Engineer: What surface of the target does the binder cover?

Analyst: A largely hydrophobic helix face and the loops beside it, on a protein containing a HicB-like antitoxin domain. The structures and binding outcomes here all come from a prediction model, not from measurement.

Engineer: The target sequence is: MIRRVTIYSGEDGYWVVECPSLPGCVSQGKTQEEALINIKEAIQGYILALEEDGLPVPQENVETLENLLLVV

The starting antibody Fv, numbered sequentially along each chain, is: VH: QVQLVQSGAEVKKPGSSVKVSCKASGYNFLKHAISWVRQAPGQGLEWIGGILPKYDETNYNAKFQGRVTITVDKSTTTAYMELSSLRSEDTAVYFCARGLLDTFTTPMVVWGQGTTVTVSS VL: DIQMTQSPSSLSASVGDRVTITCKASQSISKELAWYQQKPGKAPKFLIYAAKYLGSGVPDRFSGSGSGTDFTLTISSLQPEDFATYFCQQHYSSPVTFGQGTKLEIK

Here is the predicted structure of the unmutated complex.
Amino acid sequence: MIRRVTIYSGEDGYWVVECPSLPGCVSQGKTQEEALINIKEAIQGYILALEEDGLPVPQENVETLENLLLVV
Amino acid sequence: QVQLVQSGAEVKKPGSSVKVSCKASGYNFLKHAISWVRQAPGQGLEWIGGILPKYDETNYNAKFQGRVTITVDKSTTTAYMELSSLRSEDTAVYFCARGLLDTFTTPMVVWGQGTTVTVSS
Amino acid sequence: DIQMTQSPSSLSASVGDRVTITCKASQSISKELAWYQQKPGKAPKFLIYAAKYLGSGVPDRFSGSGSGTDFTLTISSLQPEDFATYFCQQHYSSPVTFGQGTKLEIK
């Protein structure tokens, strides 16, 4: 599974990573690498929660992406 | 089956406190937020606050800060909401709800049946 | 706090009608908007998360759309069981806030 993420520098030197296809799925880390690890776990947890509740998992259109791609 | 079962109706005098319970079952209690929402007669829905059971962390609507305490008992998978210094305008139905996620700002996928609290002189 | 304003506050409609209810946020909430149905004396029932994704068992005559500040709930062909009050809820920032509700009554 591939998900687009956006990464930017936040307050106090932390890196913030968001998964736009999963509204509210955000993580952070002290390094870019840590933030990417954390968002991968958050994406997996988000999708599991949707599946447990029988909710549709939003699809990702990777063909138009210009951002970081994260294999989860 | 995911289920939230709340304690029974309460009649309280002004100045007293009420504690409502919410017994959760059918899911991993530690993976989802519990929110408390109230509805005064004929009115809309008002978020009181929530708790993340895994971390025992709370977040309260500022309107209720200082009067509300939300807690969990992990061993019984039960959440509690206690509201103190009751006034007549606290008369409402009080709901617990389980979030989609383990965050304070989450959709509320499963709701308890509600607990009517009546505050009267 | 993010204020959620629903329109209309109430409406009357007939079985088979198409109904649209709107919800407006006081600032952008991206797509972080849920919808609930509530019948008298009952708890709210979850309908939609993330503006458009239907909850389990929700009939496909319900649909949601919107992003940013303007959101809609549409019922394409009203059924007798759809007469209820509908609430939107932002799940973008604390405190979580709801619209004031839209009461849908039988004409």

How do they meet?

Analyst: In CDR-H3, VH R98 forms a salt bridge with target D53, while VH L100 and L101 cover target Y46, A49 and L50. VL F46, Y49 and Y53 lie along the target's L55–P58 loop, and VL E32 and A50 meet target P23.

Engineer: Would VH L101Y with VL Y49I bind better or worse than the start?

Analyst: Far worse, by prediction. VH L101 rests on target Y46, while the framework residue VL Y49 touches target L50 and L55 and hydrogen-bonds to the P56 backbone. The candidate has no reliable pose, and neither replacement can be blamed alone.

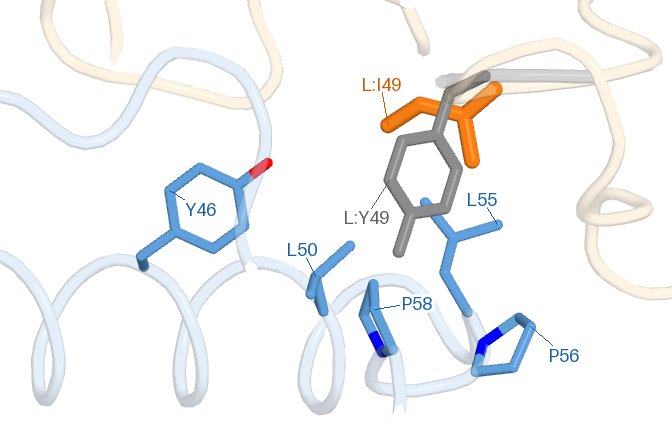
VL Y49I, with the old side chain gray, the new one orange, and target residues including L50, L55 and P56 blue. The close-ups each come from a single predicted structure, whose polar contacts are dashed; the text follows the consensus of the predictions, so the two can differ.

Engineer: Does VH T103K leave binding intact?

Analyst: Yes, and it improves predicted binding. This CDR-H3 threonine has no steady contact, whereas lysine hydrogen-bonds to the backbone of target G24, probably thanks to its longer reach. This becomes the working design.

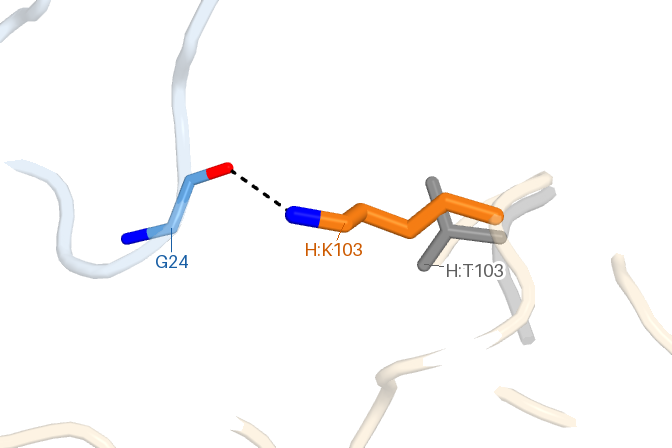
VH T103K beside target G24.

Engineer: If VL Y49R were built, would it beat the working design?

Analyst: Probably not; it is predicted to fall far short. Tyrosine lies against target L50, L55 and P58 and bonds to the P56 backbone. With arginine no dependable pose emerges, suggesting that a flexible, charged chain suits this hydrophobic patch poorly.

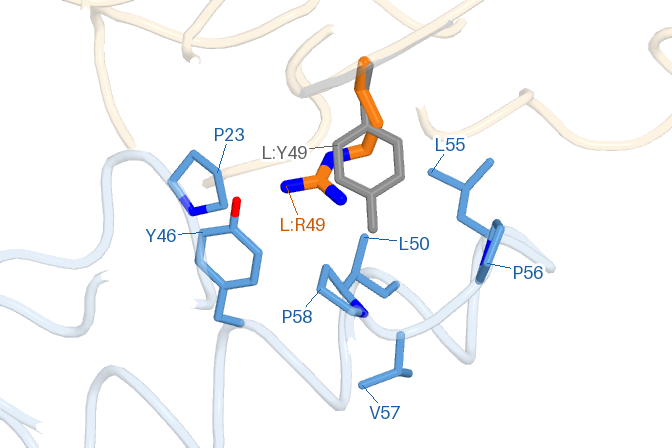
VL Y49R laid onto the earlier pose, near target L50, L55, P56 and P58.

Engineer: Briefly: VH L101I with VL Y49P/L54Y/S56Y, and binding?

Analyst: Greatly impaired in the model, with no trustworthy placement. VL L54 and S56, in CDR-L2, only graze the target around L55. Losing the VL Y49 ring or altering the VH contact with target Y46 seems a likelier cause, but neither is isolated.

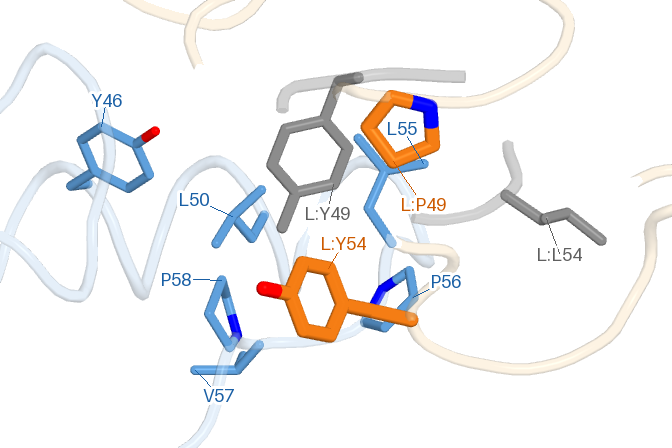
VL Y49P/L54Y laid onto the earlier pose, near target L50, L55 and P56.

Engineer: Is it true that VH K31S/R98Y/L100Y with VL A50M would leave binding unaffected?

Analyst: No, predicted binding drops steeply, and the pose becomes uncertain. VH K31 only brushes the target, but the other replacements remove the charge paired with target D53 and put larger groups where the binder meets target A49, L50 and P23. Any could contribute.

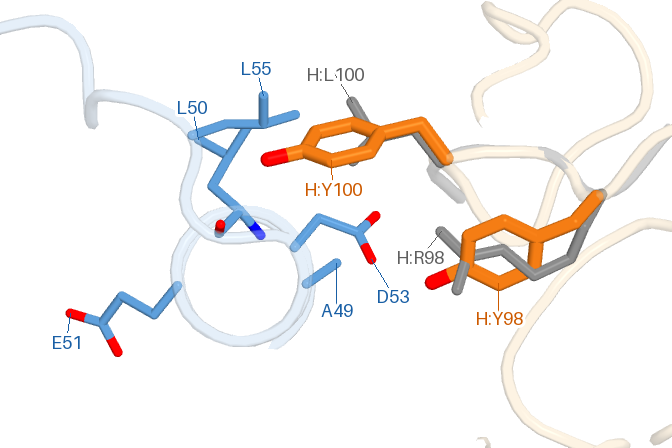
VH R98Y/L100Y laid onto the earlier pose, near target A49, L50 and D53.

Engineer: Would VL E32D/G55A bind better or worse?

Analyst: Worse than the working design, as modelled. In CDR-L1, the shorter aspartate trades packing against target P23 and G24 for a hydrogen bond to the G24 backbone. VL position 55 skims target L55 either way. The lost packing may matter, though so may glycine's flexibility.

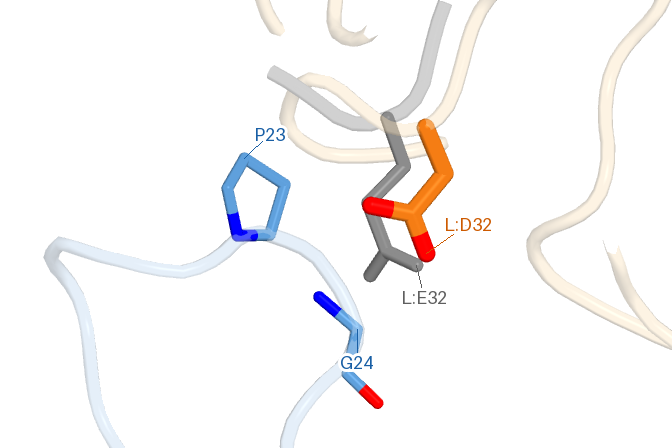
VL E32D beside target P23 and G24.

Engineer: Does VH L101D/V109I with VL K31Y/L54V leave binding intact?

Analyst: No, it severely impairs predicted binding, leaving no clear pose. VH V109 and VL L54 are marginal contacts, whereas VH L101 sits on target Y46 and VL K31 on target P23. Burying aspartate against an aromatic ring is one plausible cost.

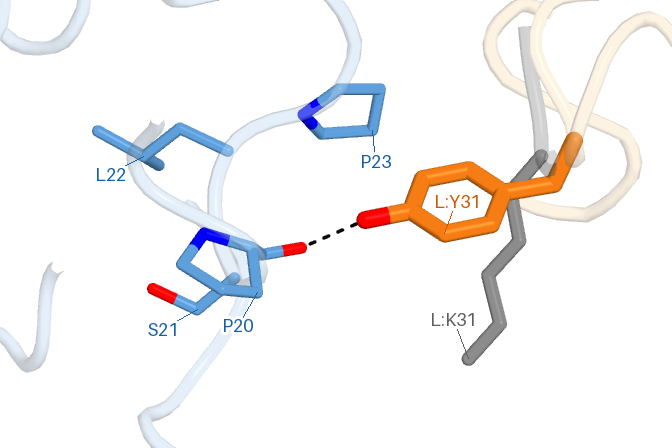
VL K31Y beside the target's P20–P23 stretch.

Engineer: Assuming VH R98P/L100I/L101N with VL L54I were built, would it beat the working design?

Analyst: Probably not; the model puts it far behind and cannot place it reliably. The arginine that pairs with target D53 goes, along with both leucines covering the helix. Proline might also distort CDR-H3, but these effects cannot be separated.

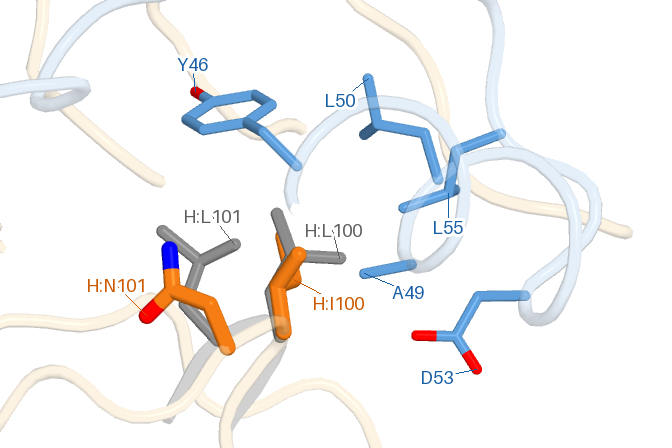
VH L100I/L101N laid onto the earlier pose, near target Y46, A49 and L50.

Engineer: Briefly: VL A50Y and binding?

Analyst: A large predicted loss. This CDR-L2 alanine fits against target P23, and tyrosine yields no convincing pose. There is probably too little room for a ring.

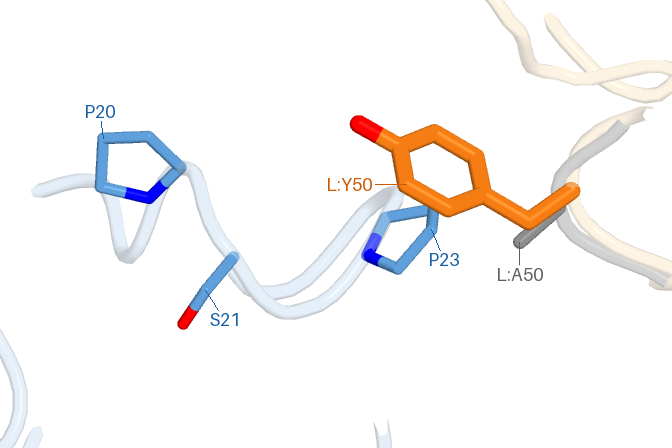
VL A50Y near target P20, S21 and P23.

Engineer: Is it true that VL E32Q would leave binding unaffected?

Analyst: Yes, essentially, by prediction. Glutamine keeps the contact with target P23, though not G24, so the negative charge appears dispensable. The working design stays as it is.

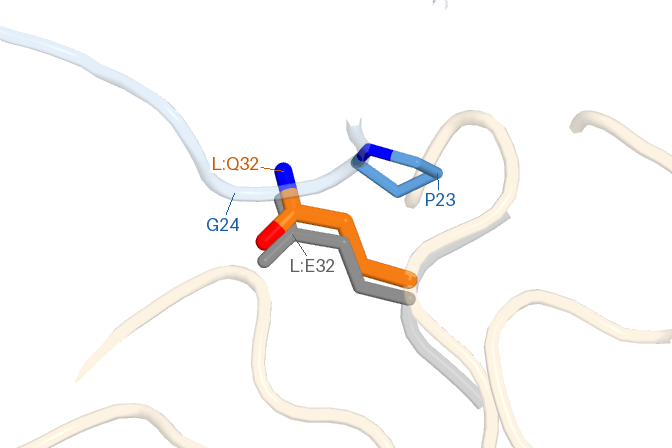
VL E32Q beside target P23 and G24.

Engineer: Would VH R98H with VL E32R/Y49F/Y53W bind better or worse?

Analyst: Far worse in the prediction, with no settled pose. Histidine is a poor salt-bridge partner for target D53, phenylalanine lacks tyrosine's hydrogen-bonding hydroxyl, and tryptophan enlarges the ring lying on target P56 and P58. Any of these, or the charge reversal at VL 32, could be responsible.

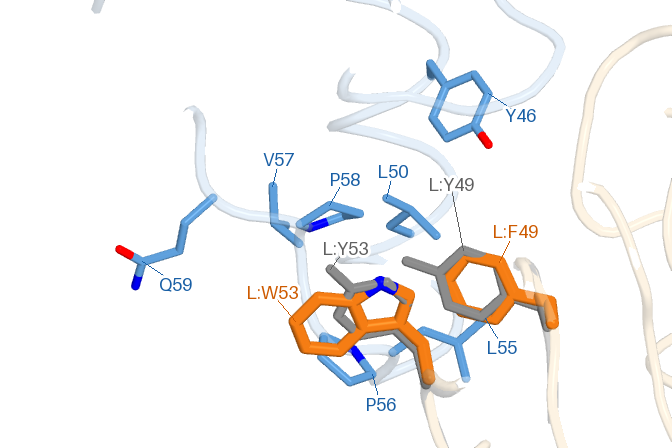
VL Y49F/Y53W laid onto the earlier pose, near target L55, P56 and P58.

Engineer: Does VL S30K/K52E leave binding intact?

Analyst: Yes, and modelled binding improves. Neither original residue has a steady contact, but the new CDR-L1 lysine forms a salt bridge with target E18, while VL E52 stays unengaged. The bridge is the visible explanation, although it is not isolated. Both replacements join the working design.

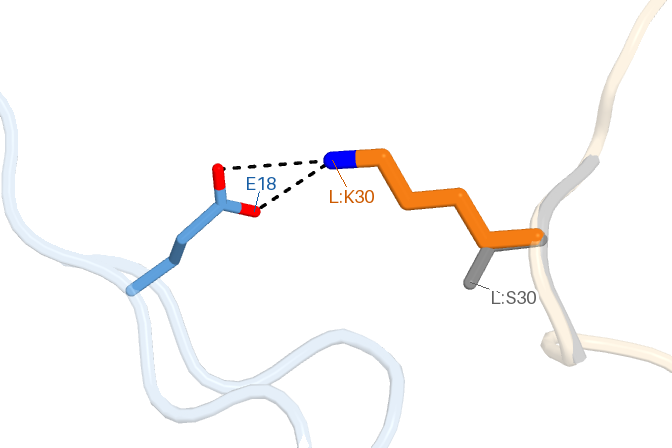
VL S30K beside target E18.

Engineer: If VL K30T/A50F were built, would it beat that design?

Analyst: Probably not; it is expected to fall far short. Threonine gives up the bridge to target E18. Phenylalanine keeps target P23 and reaches Y46 and P58, but VH L100 loses target A49, VL K31 loses target P23, and VL E32 loses target G24. The ring may be wedging its neighbours away.

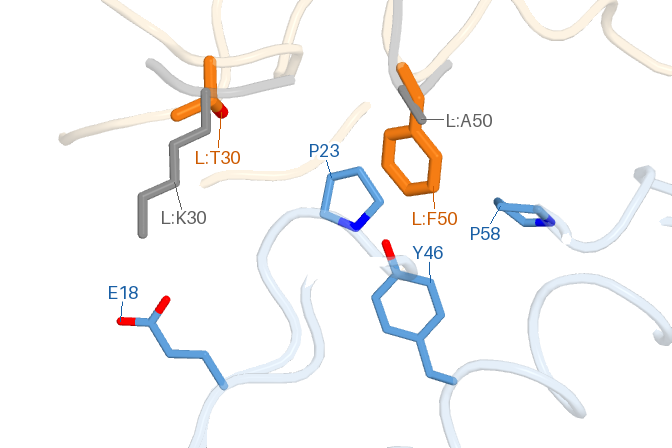
VL K30T/A50F with target E18, P23, Y46 and P58.

Engineer: Briefly: VH T106D with VL E32Q/H91Y/V96L, and binding?

Analyst: Improved, by prediction, so all four carry forward. VL Q32 covers target P23 and G24 as glutamate does, and VL 91, in CDR-L3, loses a faint touch on target P23. VH 106 and VL 96 have no steady contact before or after. The contacts do not explain the gain.

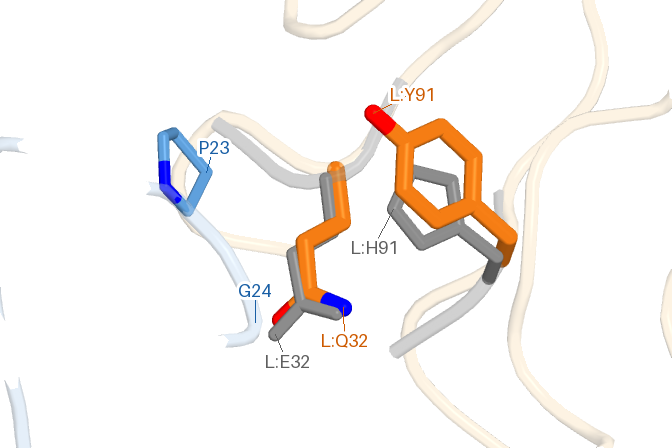
VL E32Q/H91Y with target P23 and G24.

Engineer: Is it true that VH L30T/D102L/K103G with VL K30R would leave binding unaffected?

Analyst: No, computed binding drops. VL R30 preserves the bridge to target E18, and VH 30 and 102 have no steady contact either way. VH G103 loses the hydrogen bond to target G24, a likely cause given lysine's earlier benefit.

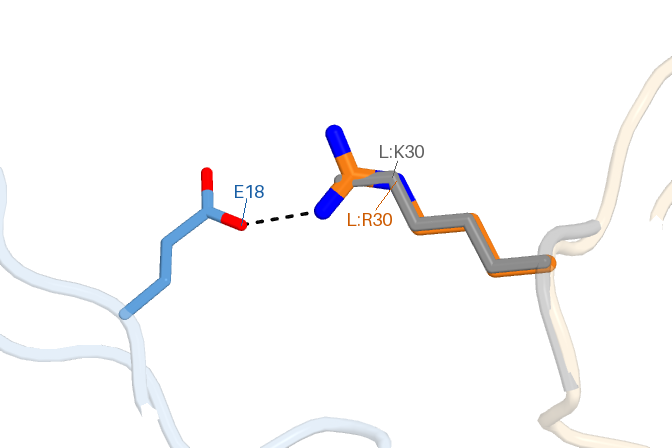
VL K30R beside target E18.

Engineer: Would VH Y55D bind better or worse?

Analyst: Neither; it is predicted to be about the same. Neither side chain at this CDR-H2 position steadily engages the target, and the replacement is not kept.

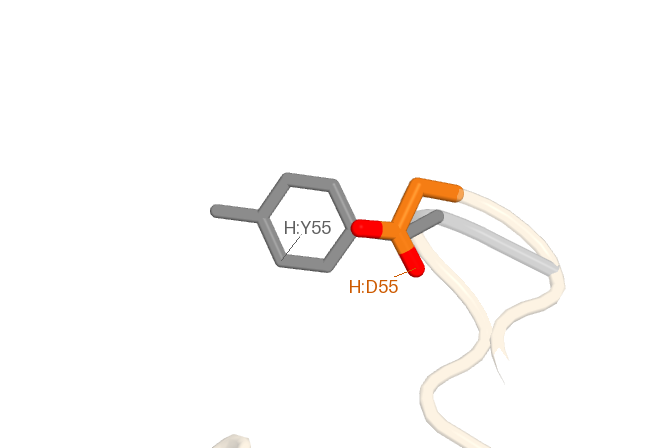
VH Y55D, with no target residue close enough to be drawn.

Engineer: Does VH L100M leave binding intact?

Analyst: No, it impairs predicted binding. Leucine covers target A49 and L50. Methionine keeps L50 but exchanges A49 for Y46 and L55, and VL Y49 gains packing against target P56. Despite the wider contact, branched leucine may fit the helix better than flexible methionine.

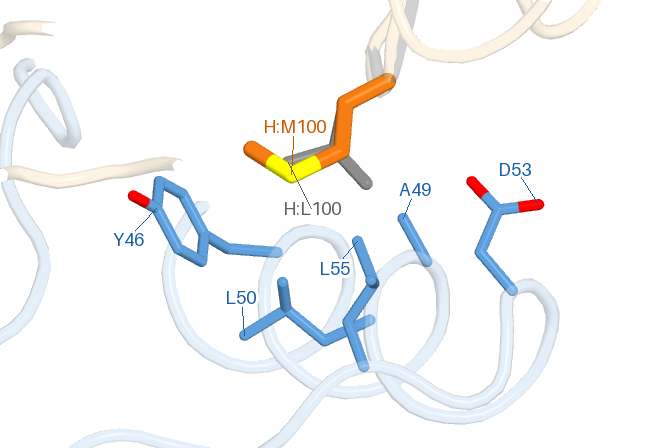
VH L100M among target Y46, A49, L50, D53 and L55.

Engineer: Which design is best overall?

Analyst: The one carrying VH T103K/T106D and VL S30K/E32Q/K52E/H91Y/V96L. It is predicted to bind far better than the start, with moderate confidence in its interface. Its sequence is: VH: QVQLVQSGAEVKKPGSSVKVSCKASGYNFLKHAISWVRQAPGQGLEWIGGILPKYDETNYNAKFQGRVTITVDKSTTTAYMELSSLRSEDTAVYFCARGLLDKFTDPMVVWGQGTTVTVSS VL: DIQMTQSPSSLSASVGDRVTITCKASQSIKKQLAWYQQKPGKAPKFLIYAAEYLGSGVPDRFSGSGSGTDFTLTISSLQPEDFATYFCQQYYSSPLTFGQGTKLEIK

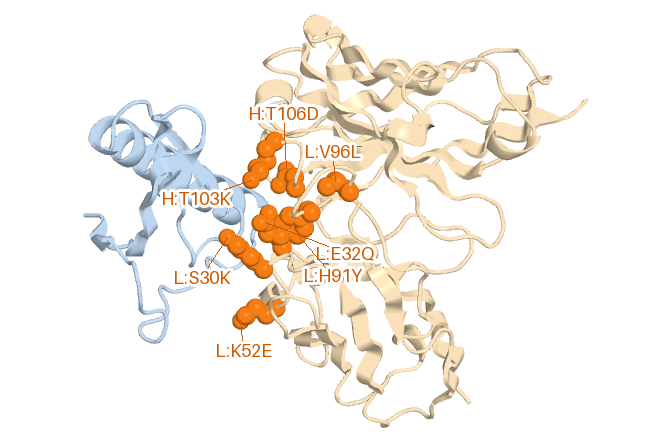
The final complex, with the target pale blue, the binder pale orange and side chains that differ from the start as orange spheres.

Engineer: What does this target want from a binder?

Analyst: The predictions favor preserving the centre: VH L100 and L101 on the helix, VH R98 paired with target D53, and VL F46, Y49 and Y53 along the target's L55–P58 loop. Against target P23, they favor small alanine at VL 50 and glutamine or glutamate at VL 32. At the edges, they favor long, positive side chains, with VH K103 reaching the target's G24 backbone and VL K30 reaching target E18.

They disfavor arginine at VL 49, aromatic bulk at VL 50 and methionine at VH 100. The case for VH R98, VH L101, VL Y53 and VL K30 is less direct, since those positions change only alongside others, and VL F46 is supported by its contact alone.